Q: What surface does the binder cover? The target is a syntrophin C-terminal PH domain-containing protein from Strongyloidea: MLDIFINAYYKSVYAAVIAMQSRTFACSYEGRPSGLVLDIKQGISLYDIPTKSYVWHYRFRDLHSSADDGKVHVLLMFKDERSLNPGKLEPKDIECDEVLAVAYNIHSFLITKIVAADPDFLKQNPLL

The starting minibinder is: PSIIERVVNALERLAKYADDEKKKKEIIKELESLFDEAGLSESDKKRLIRLIKVIAEYGFFSEAFKEILLTSLKNYASKIIEEALQ

In silico complex, binder last:
């Protein structure tokens, strides 16, 4: 009985993530005004506003770890096995007022992947 | 050690070596063999392995989320194995 309501909740989250497909957060990177782009298909990118160009791009699978200070700092650690230095962690320190929203959107993309793989897992093991 | 203890240990190692693609592949093969030994149906085995691969590929990017997912995955796999062993 409760499984029907839990399944409807996760379908709603999945539909919302699919409908967005991409979200951009205003931020600062190395002191420069930037946009942090989270795209469900293309991954995580950093757009530099002054030069109107992308500085770096990673797939979600390249995201090794993330941490935040709950205030303005998000540290994303990437490890790209296809790069010239595949074992090296590449830190990206991002200053963003919407730190919690960034964390939420990264987790929502993960939840979307989990539901696609096994919907029953989240019914029995709610993360929220 | 029991099959469940061996699966739990393998899942803990999978999370520990999250950044080592070679070790992750080896541990996933170990898990496939353990699920066969436990007598899981092919349907349950394939579904559980697909879930484990997604969590290993995407789920370990923050410390708090990693621990919640690992605990939940250990409990989920253990329950499926217990049902198969009955």
């Amino acid at each position: 009985m409760l499984d029907i309501f839990i399944n409807a909740y996760y379908k709603s989250v999945y539909a919302a993530v699919i409908a967005m497909q991409s979200r951009t957060f205003a931020c600062s990177y190395e002191g420069r005004p930037s946009g942090l782009v989270l795209d469900i298909k293309q991954g995580i990118s950093l757009y530099d506003i002054p030069t109107k160009s992308y500085v770096w791009h990673y797939r979600f699978r390249d995201l090794h770890s993330s941490a935040d200070d709950g205030k303005v700092h998000v540290l994303l650690m990437f490890k790209d096995e296809r790069s010239l230095n595949p074992g090296k962690l590449e830190p990206k320190d991002i200053e963003c007022d919407e730190v919690l929203a960034v964390a939420y959107n990264i987790h929502s993309f993960l939840i979307t992947k989990i539901v696609a793989a096994d919907p029953d897992f989240l019914k029995q093991n709610p993360l929220l | 050690p029991s099959i469940i203890e061996r699966v739990v240990n393998a899942l803990e190692r999978l999370a520990k070596y999250a950044d080592d693609e070679k070790k992750k592949k080896e541990i996933i093969k170990e898990l496939e063999s353990l699920f066969d030994e436990a007598g899981l149906s092919e349907s349950d085995k394939k579904r559980l392995i697909r879930l484990i691969k997604v969590i290993a590929e995407y789920g370990f990017f923050s410390e708090a989320f990693k621990e919640i997912l690992l605990t939940s995955l250990k409990n989920y796999a253990s329950k499926i194995i217990e049902e198969a062993l009955q």

A: It covers a largely hydrophobic helical face around the target's Leu110, Ile114 and Phe121, bordered by charged Arg61 and Asp118 and a strand carrying Ser66. All structures and outcomes here are computed predictions, not laboratory measurements.

Q: What about swapping the binder's Arg47 to Pro, Val54 to Thr, Glu57 to Pro and Glu63 to Tyr?

A: Arg47 and Glu57 form salt bridges with target Asp118 and Arg61, Val54 lies against Ile114, and Glu63 has no steady partner. Predicted binding is greatly reduced, with no reliable pose. The prolines may disrupt helix 3, though no swap is isolated.

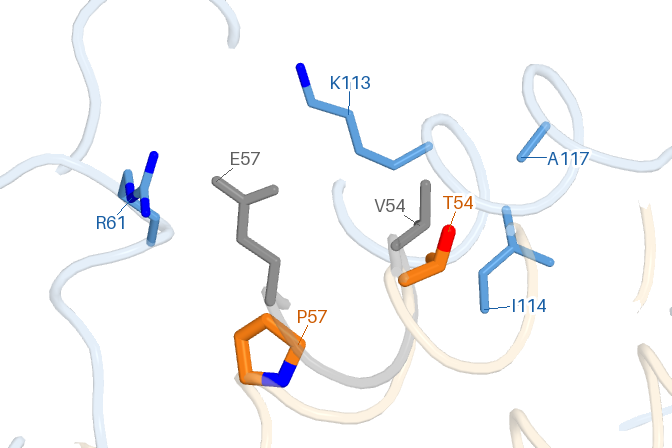
Val54 to Thr and Glu57 to Pro, overlaid on the earlier pose near target Arg61 and Ile114, with old side chains gray, new ones orange and target residues blue. Each close-up shows one of several predicted models, with close polar atoms joined by dashes; the description keeps to bonds found in a majority of the models.

Q: And Asp19 to Gly, Glu57 to Ser, Tyr58 to Ile and Ser72 to Leu?

A: Asp19 pairs with target Lys79 and Glu57 with Arg61; Tyr58 touches Phe60, and Ser72 touches Phe121. The variant is expected to reduce affinity, and its placement is uncertain. Losing those salt bridges may contribute.

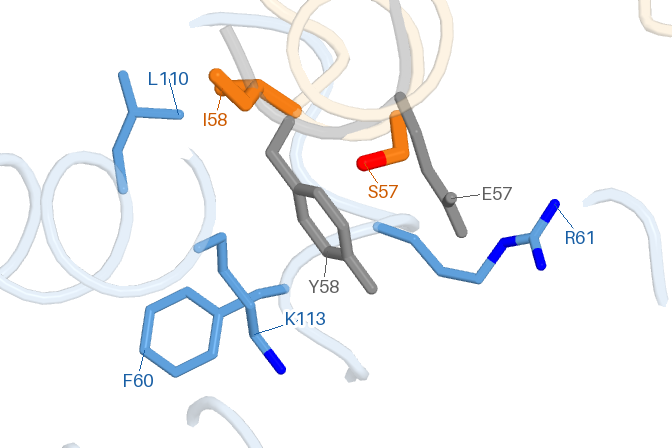
Tyr58 to Ile and Glu57 to Ser, overlaid on the earlier pose near target Phe60 and Arg61.

Q: Tyr76 to Ser?

A: This helix 4 tyrosine hydrogen-bonds to target Asp118 and rests against Phe121. The predicted loss is large, with no dependable pose. Serine keeps a hydroxyl but probably cannot reach.

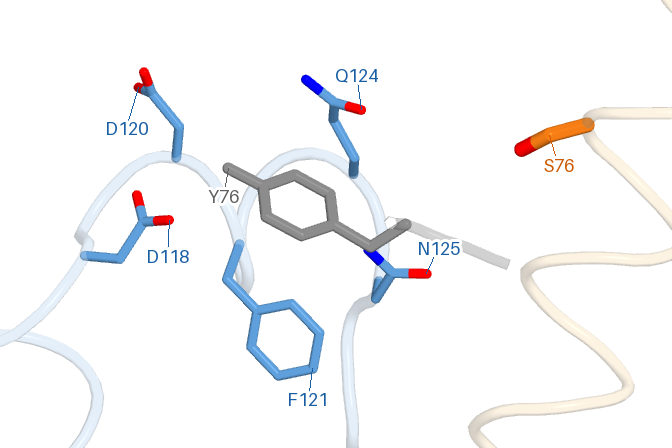
Tyr76 to Ser, overlaid on the earlier pose near target Asp118 and Phe121.

Q: What about Tyr76 to Leu?

A: The same contacts are at stake. Predicted binding is reduced, less severely, and the pose is uncertain. Leucine may retain some hydrophobic packing, but its side chain cannot hydrogen-bond.

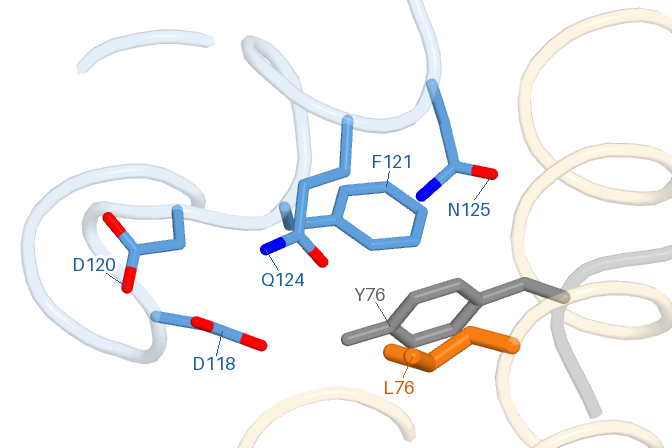
Tyr76 to Leu near target Asp118 and Phe121.

Q: Val54 to Phe?

A: Val54, on helix 3, nestles against target Lys113, Ile114 and Ala117. The swap is predicted to impair binding severely. No credible pose emerges, perhaps because the ring is too bulky where the helices meet.

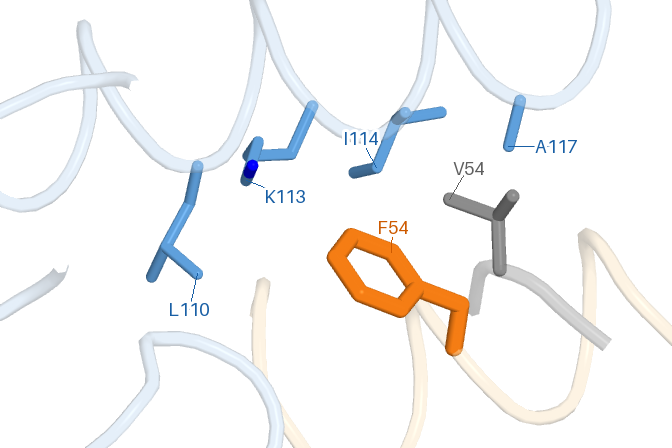
Val54 to Phe near target Lys113, Ile114 and Ala117.

Q: Tyr58 to Asp?

A: Tyr58, also on helix 3, lies against target Phe60, Arg61 and Lys113. This is a predicted loss, with uncertain placement. Despite the positive neighbors, a short carboxylate probably cannot replace the ring's broad packing.

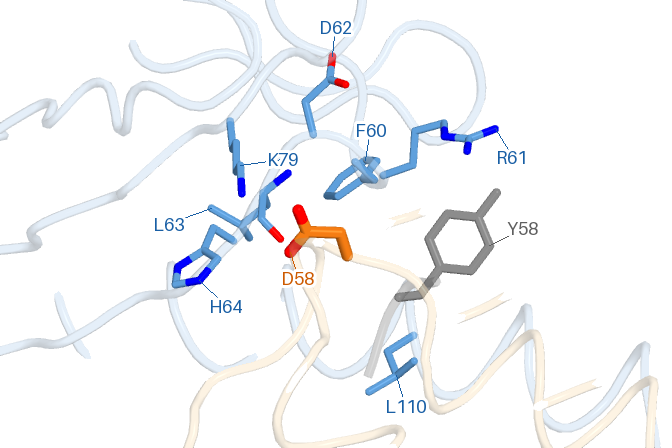
Tyr58 to Asp, overlaid on the earlier pose near target Phe60 and Arg61.

Q: Phe61 to Trp?

A: This loop residue touches target Leu63, Ser65, Ile106, His107 and Leu110, and bonds backbone to backbone with Ser66. Predicted binding is essentially unchanged. Tryptophan reaches Phe60 but gives up Ser65, Leu110 and the Ser66 bond, possibly an even trade. The starting sequence remains the working design.

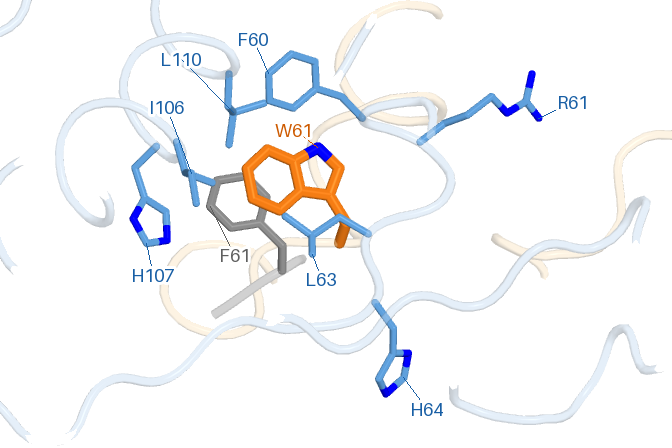
Phe61 to Trp near target Phe60, Leu63 and His107.

Q: And Phe61 to Val?

A: Replacing that same ring brings a large predicted gain, and this becomes the working design. Valine keeps target Leu63, Ser65, Leu110 and the Ser66 bond. Binder Tyr58 now reaches Leu110 and Ile114, while Asp19 trades its Lys79 salt bridge for a hydrogen bond to His64. The compact side chain may let its neighbors settle closer.

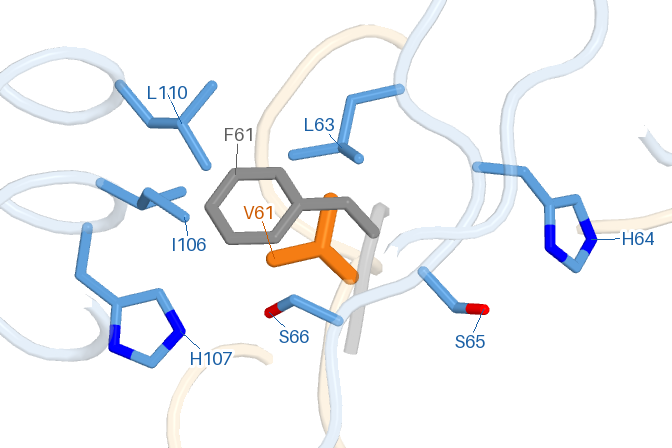
Phe61 to Val near target Leu63, Ser66 and Leu110.

Q: Val54 to Thr on its own?

A: Val54 now touches target Ile114 and Ala117. Predicted binding is improved, so the swap carries forward. Threonine, similar in shape, keeps those partners, and binder Arg50 regains a contact with Ala117 lost in the previous step. The contacts show no clear role for the hydroxyl.

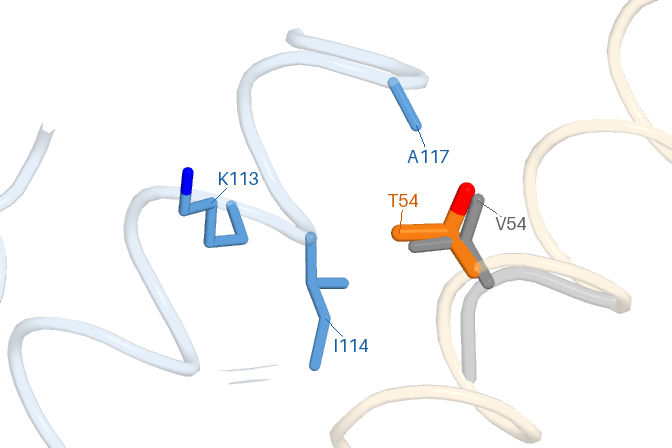
Val54 to Thr near target Ile114 and Ala117.

Q: Ile68 to Leu?

A: In the working design, this helix 4 residue meets target Ile6 and Tyr10. Predicted binding barely moves, and the swap is not kept. Leucine exchanges Tyr10 for Leu128, apparently comparable packing.

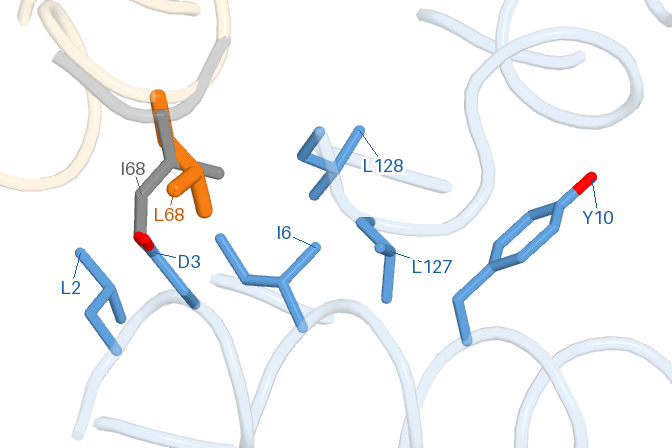
Ile68 to Leu near target Ile6, Tyr10 and Leu128.

Q: What if Ile68 to Leu comes with Ser62 to Asn, Ala64 to Phe and Leu69 to Val?

A: Ile68 has those same partners, Ser62 grazes target Ser66 and His107, Ala64 has no steady contact, and Leu69 touches Ile114. The combination is expected to enhance affinity and becomes the working design.

Asn62 hydrogen-bonds to target Ser66 and His107, Phe64 rests on His107, and Leu68 meets Ile6, Tyr9 and Tyr10. The backbones of Leu68 and Val69 bond to Tyr10. These additions plausibly outweigh packing lost by binder Phe65 and Leu73, but no single swap can take the credit.

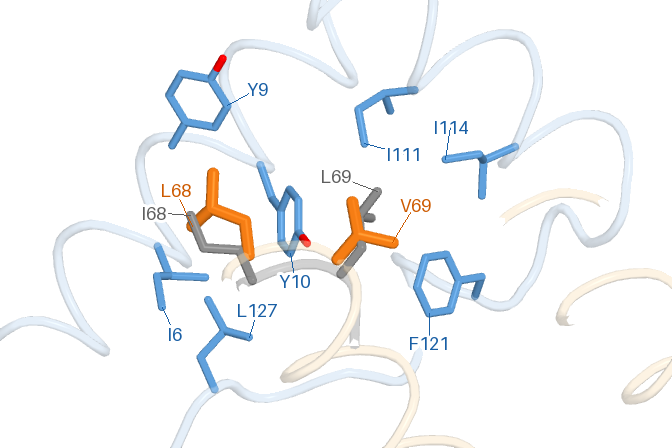
Ile68 to Leu and Leu69 to Val near target Ile6, Tyr10 and Ile114.

Q: Asp19 to Gln, Leu51 to His, Tyr58 to Phe and Ser72 to Thr?

A: Asp19 bonds to target His64, Leu51 touches Asp118 and Phe121, Tyr58 spans Phe60 to Ile114, and Ser72 bonds to Tyr10 and Asn125. Predicted binding is sharply reduced, without a trustworthy pose. Polar histidine may suit Leu51's site poorly, though any swap could contribute.

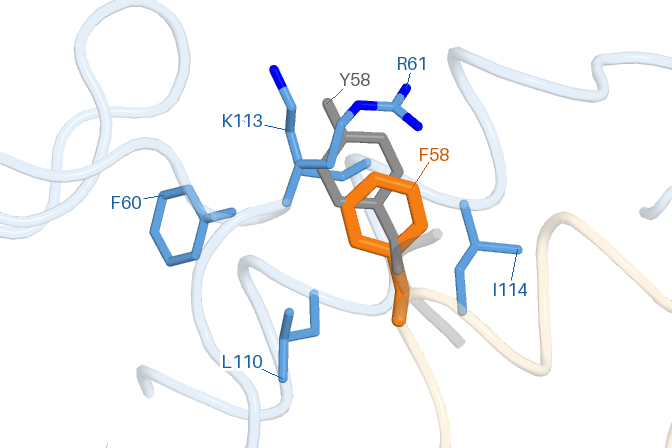
Tyr58 to Phe near target Phe60, Leu110 and Ile114.

Q: Val61 to Tyr, Asn62 to Ser, Leu68 to Ile and Ser72 to Lys?

A: Val61 and Asn62 hold the target's strand at Ser66, while Leu68 and Ser72 engage Tyr10. The predicted loss is large and the pose unresolved. Disturbing both hydrogen-bonding sites together may be responsible.

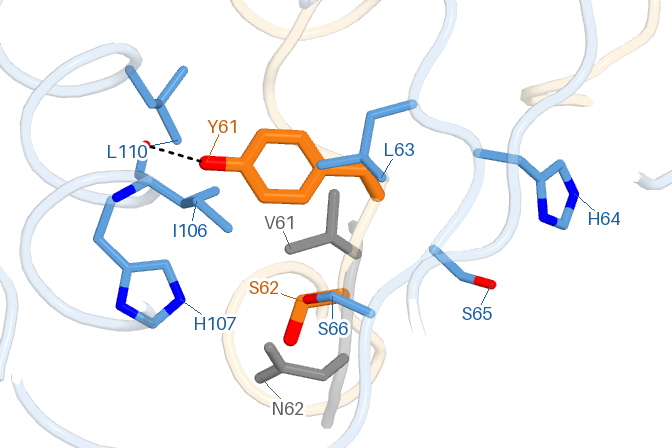
Val61 to Tyr and Asn62 to Ser near target Ser66 and His107.

Q: Asp19 to Thr, Asn62 to Ser, Leu68 to Met and Leu73 to Lys?

A: Asp19 bonds to target His64 and Asn62 to Ser66 and His107; Leu68 sits against Tyr10, and Leu73 brushes Phe121. This variant is predicted to impair binding greatly, leaving placement uncertain. Lost hydrogen bonds or a charge replacing hydrophobic Leu73 could explain it.

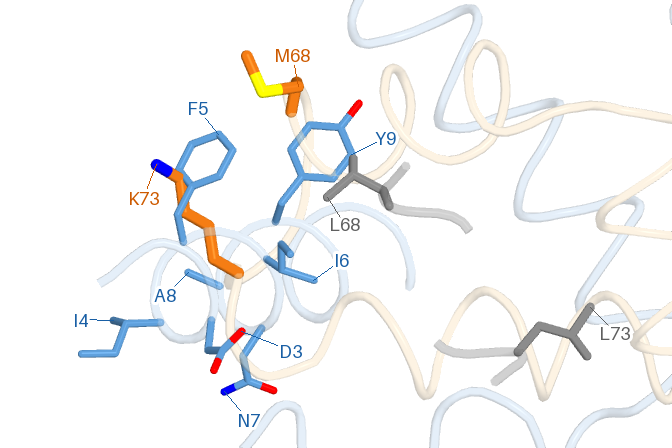
Leu68 to Met and Leu73 to Lys, overlaid on the earlier pose near target Ile6 and Tyr9.

Q: Arg47 to Gln?

A: Arg47, on helix 3, now forms salt bridges with target Asp118 and Asp120. The swap is expected to reduce affinity greatly, and no reliable pose appears. Shorter, neutral glutamine presumably cannot satisfy this acidic patch.

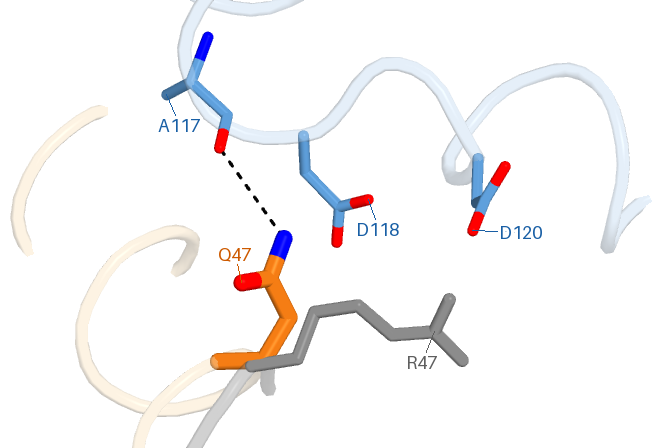
Arg47 to Gln near target Asp118 and Asp120.

Q: Ser72 to Ile?

A: Ser72, on helix 4, hydrogen-bonds to target Tyr10 and Asn125 beside Phe121. A large predicted loss follows, with no settled pose. Isoleucine lacks the hydroxyl and probably crowds the site.

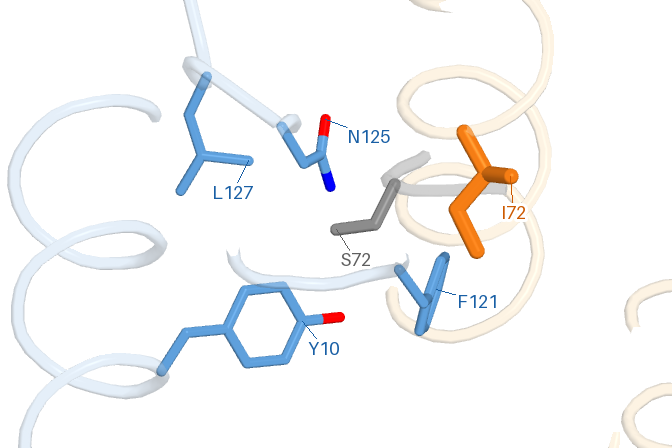
Ser72 to Ile, overlaid on the earlier pose near target Tyr10, Phe121 and Asn125.

Q: Arg47 to Asn, Leu51 to Ile, Tyr58 to Asp and Lys79 to His?

A: Arg47 pairs with the target's aspartates, Leu51 touches Phe121, Tyr58 covers Leu110 and Ile114, and Lys79 skims Gln124 and Pro126. Predicted binding is greatly reduced and the pose unclear. That fits the earlier losses from replacing Arg47 or Tyr58 alone.

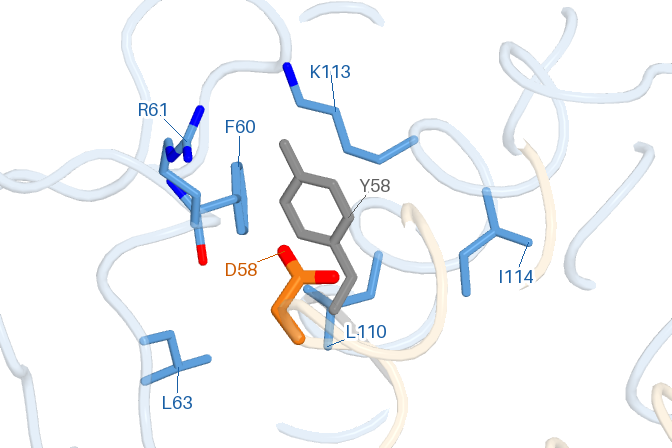
Tyr58 to Asp, overlaid on the earlier pose near target Phe60, Arg61 and Leu110.

Q: Which design comes out best?

A: The one combining Val54 to Thr, Phe61 to Val, Ser62 to Asn, Ala64 to Phe, Ile68 to Leu and Leu69 to Val. Its interface is confidently modelled, and predicted binding is greatly improved over the start: PSIIERVVNALERLAKYADDEKKKKEIIKELESLFDEAGLSESDKKRLIRLIKTIAEYGFVNEFFKELVLTSLKNYASKIIEEALQ

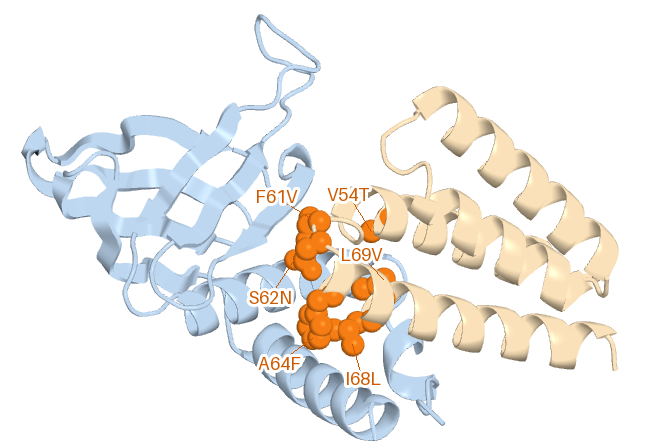
The final complex, with the target pale blue, the binder pale orange and side chains that differ from the start as orange spheres.

Q: What does this target want from a binder?

A: The predictions favor positively charged Arg47 and hydrogen-bonding, aromatic Tyr76 around target Asp118, with Tyr58's ring over the hydrophobic face. They favor compact Thr54 against target Ile114, Val61 beside the strand, and small, polar Ser72 between target Tyr10 and Asn125. Binder Asn62, Phe64, Leu68 and Val69, engaging target His107 and Tyr10, are supported only as a group.

They argue against bulk at binder positions 54 and 72, neutralizing 47, replacing the rings at 58 and 76 with smaller side chains and, less certainly, putting prolines in helix 3.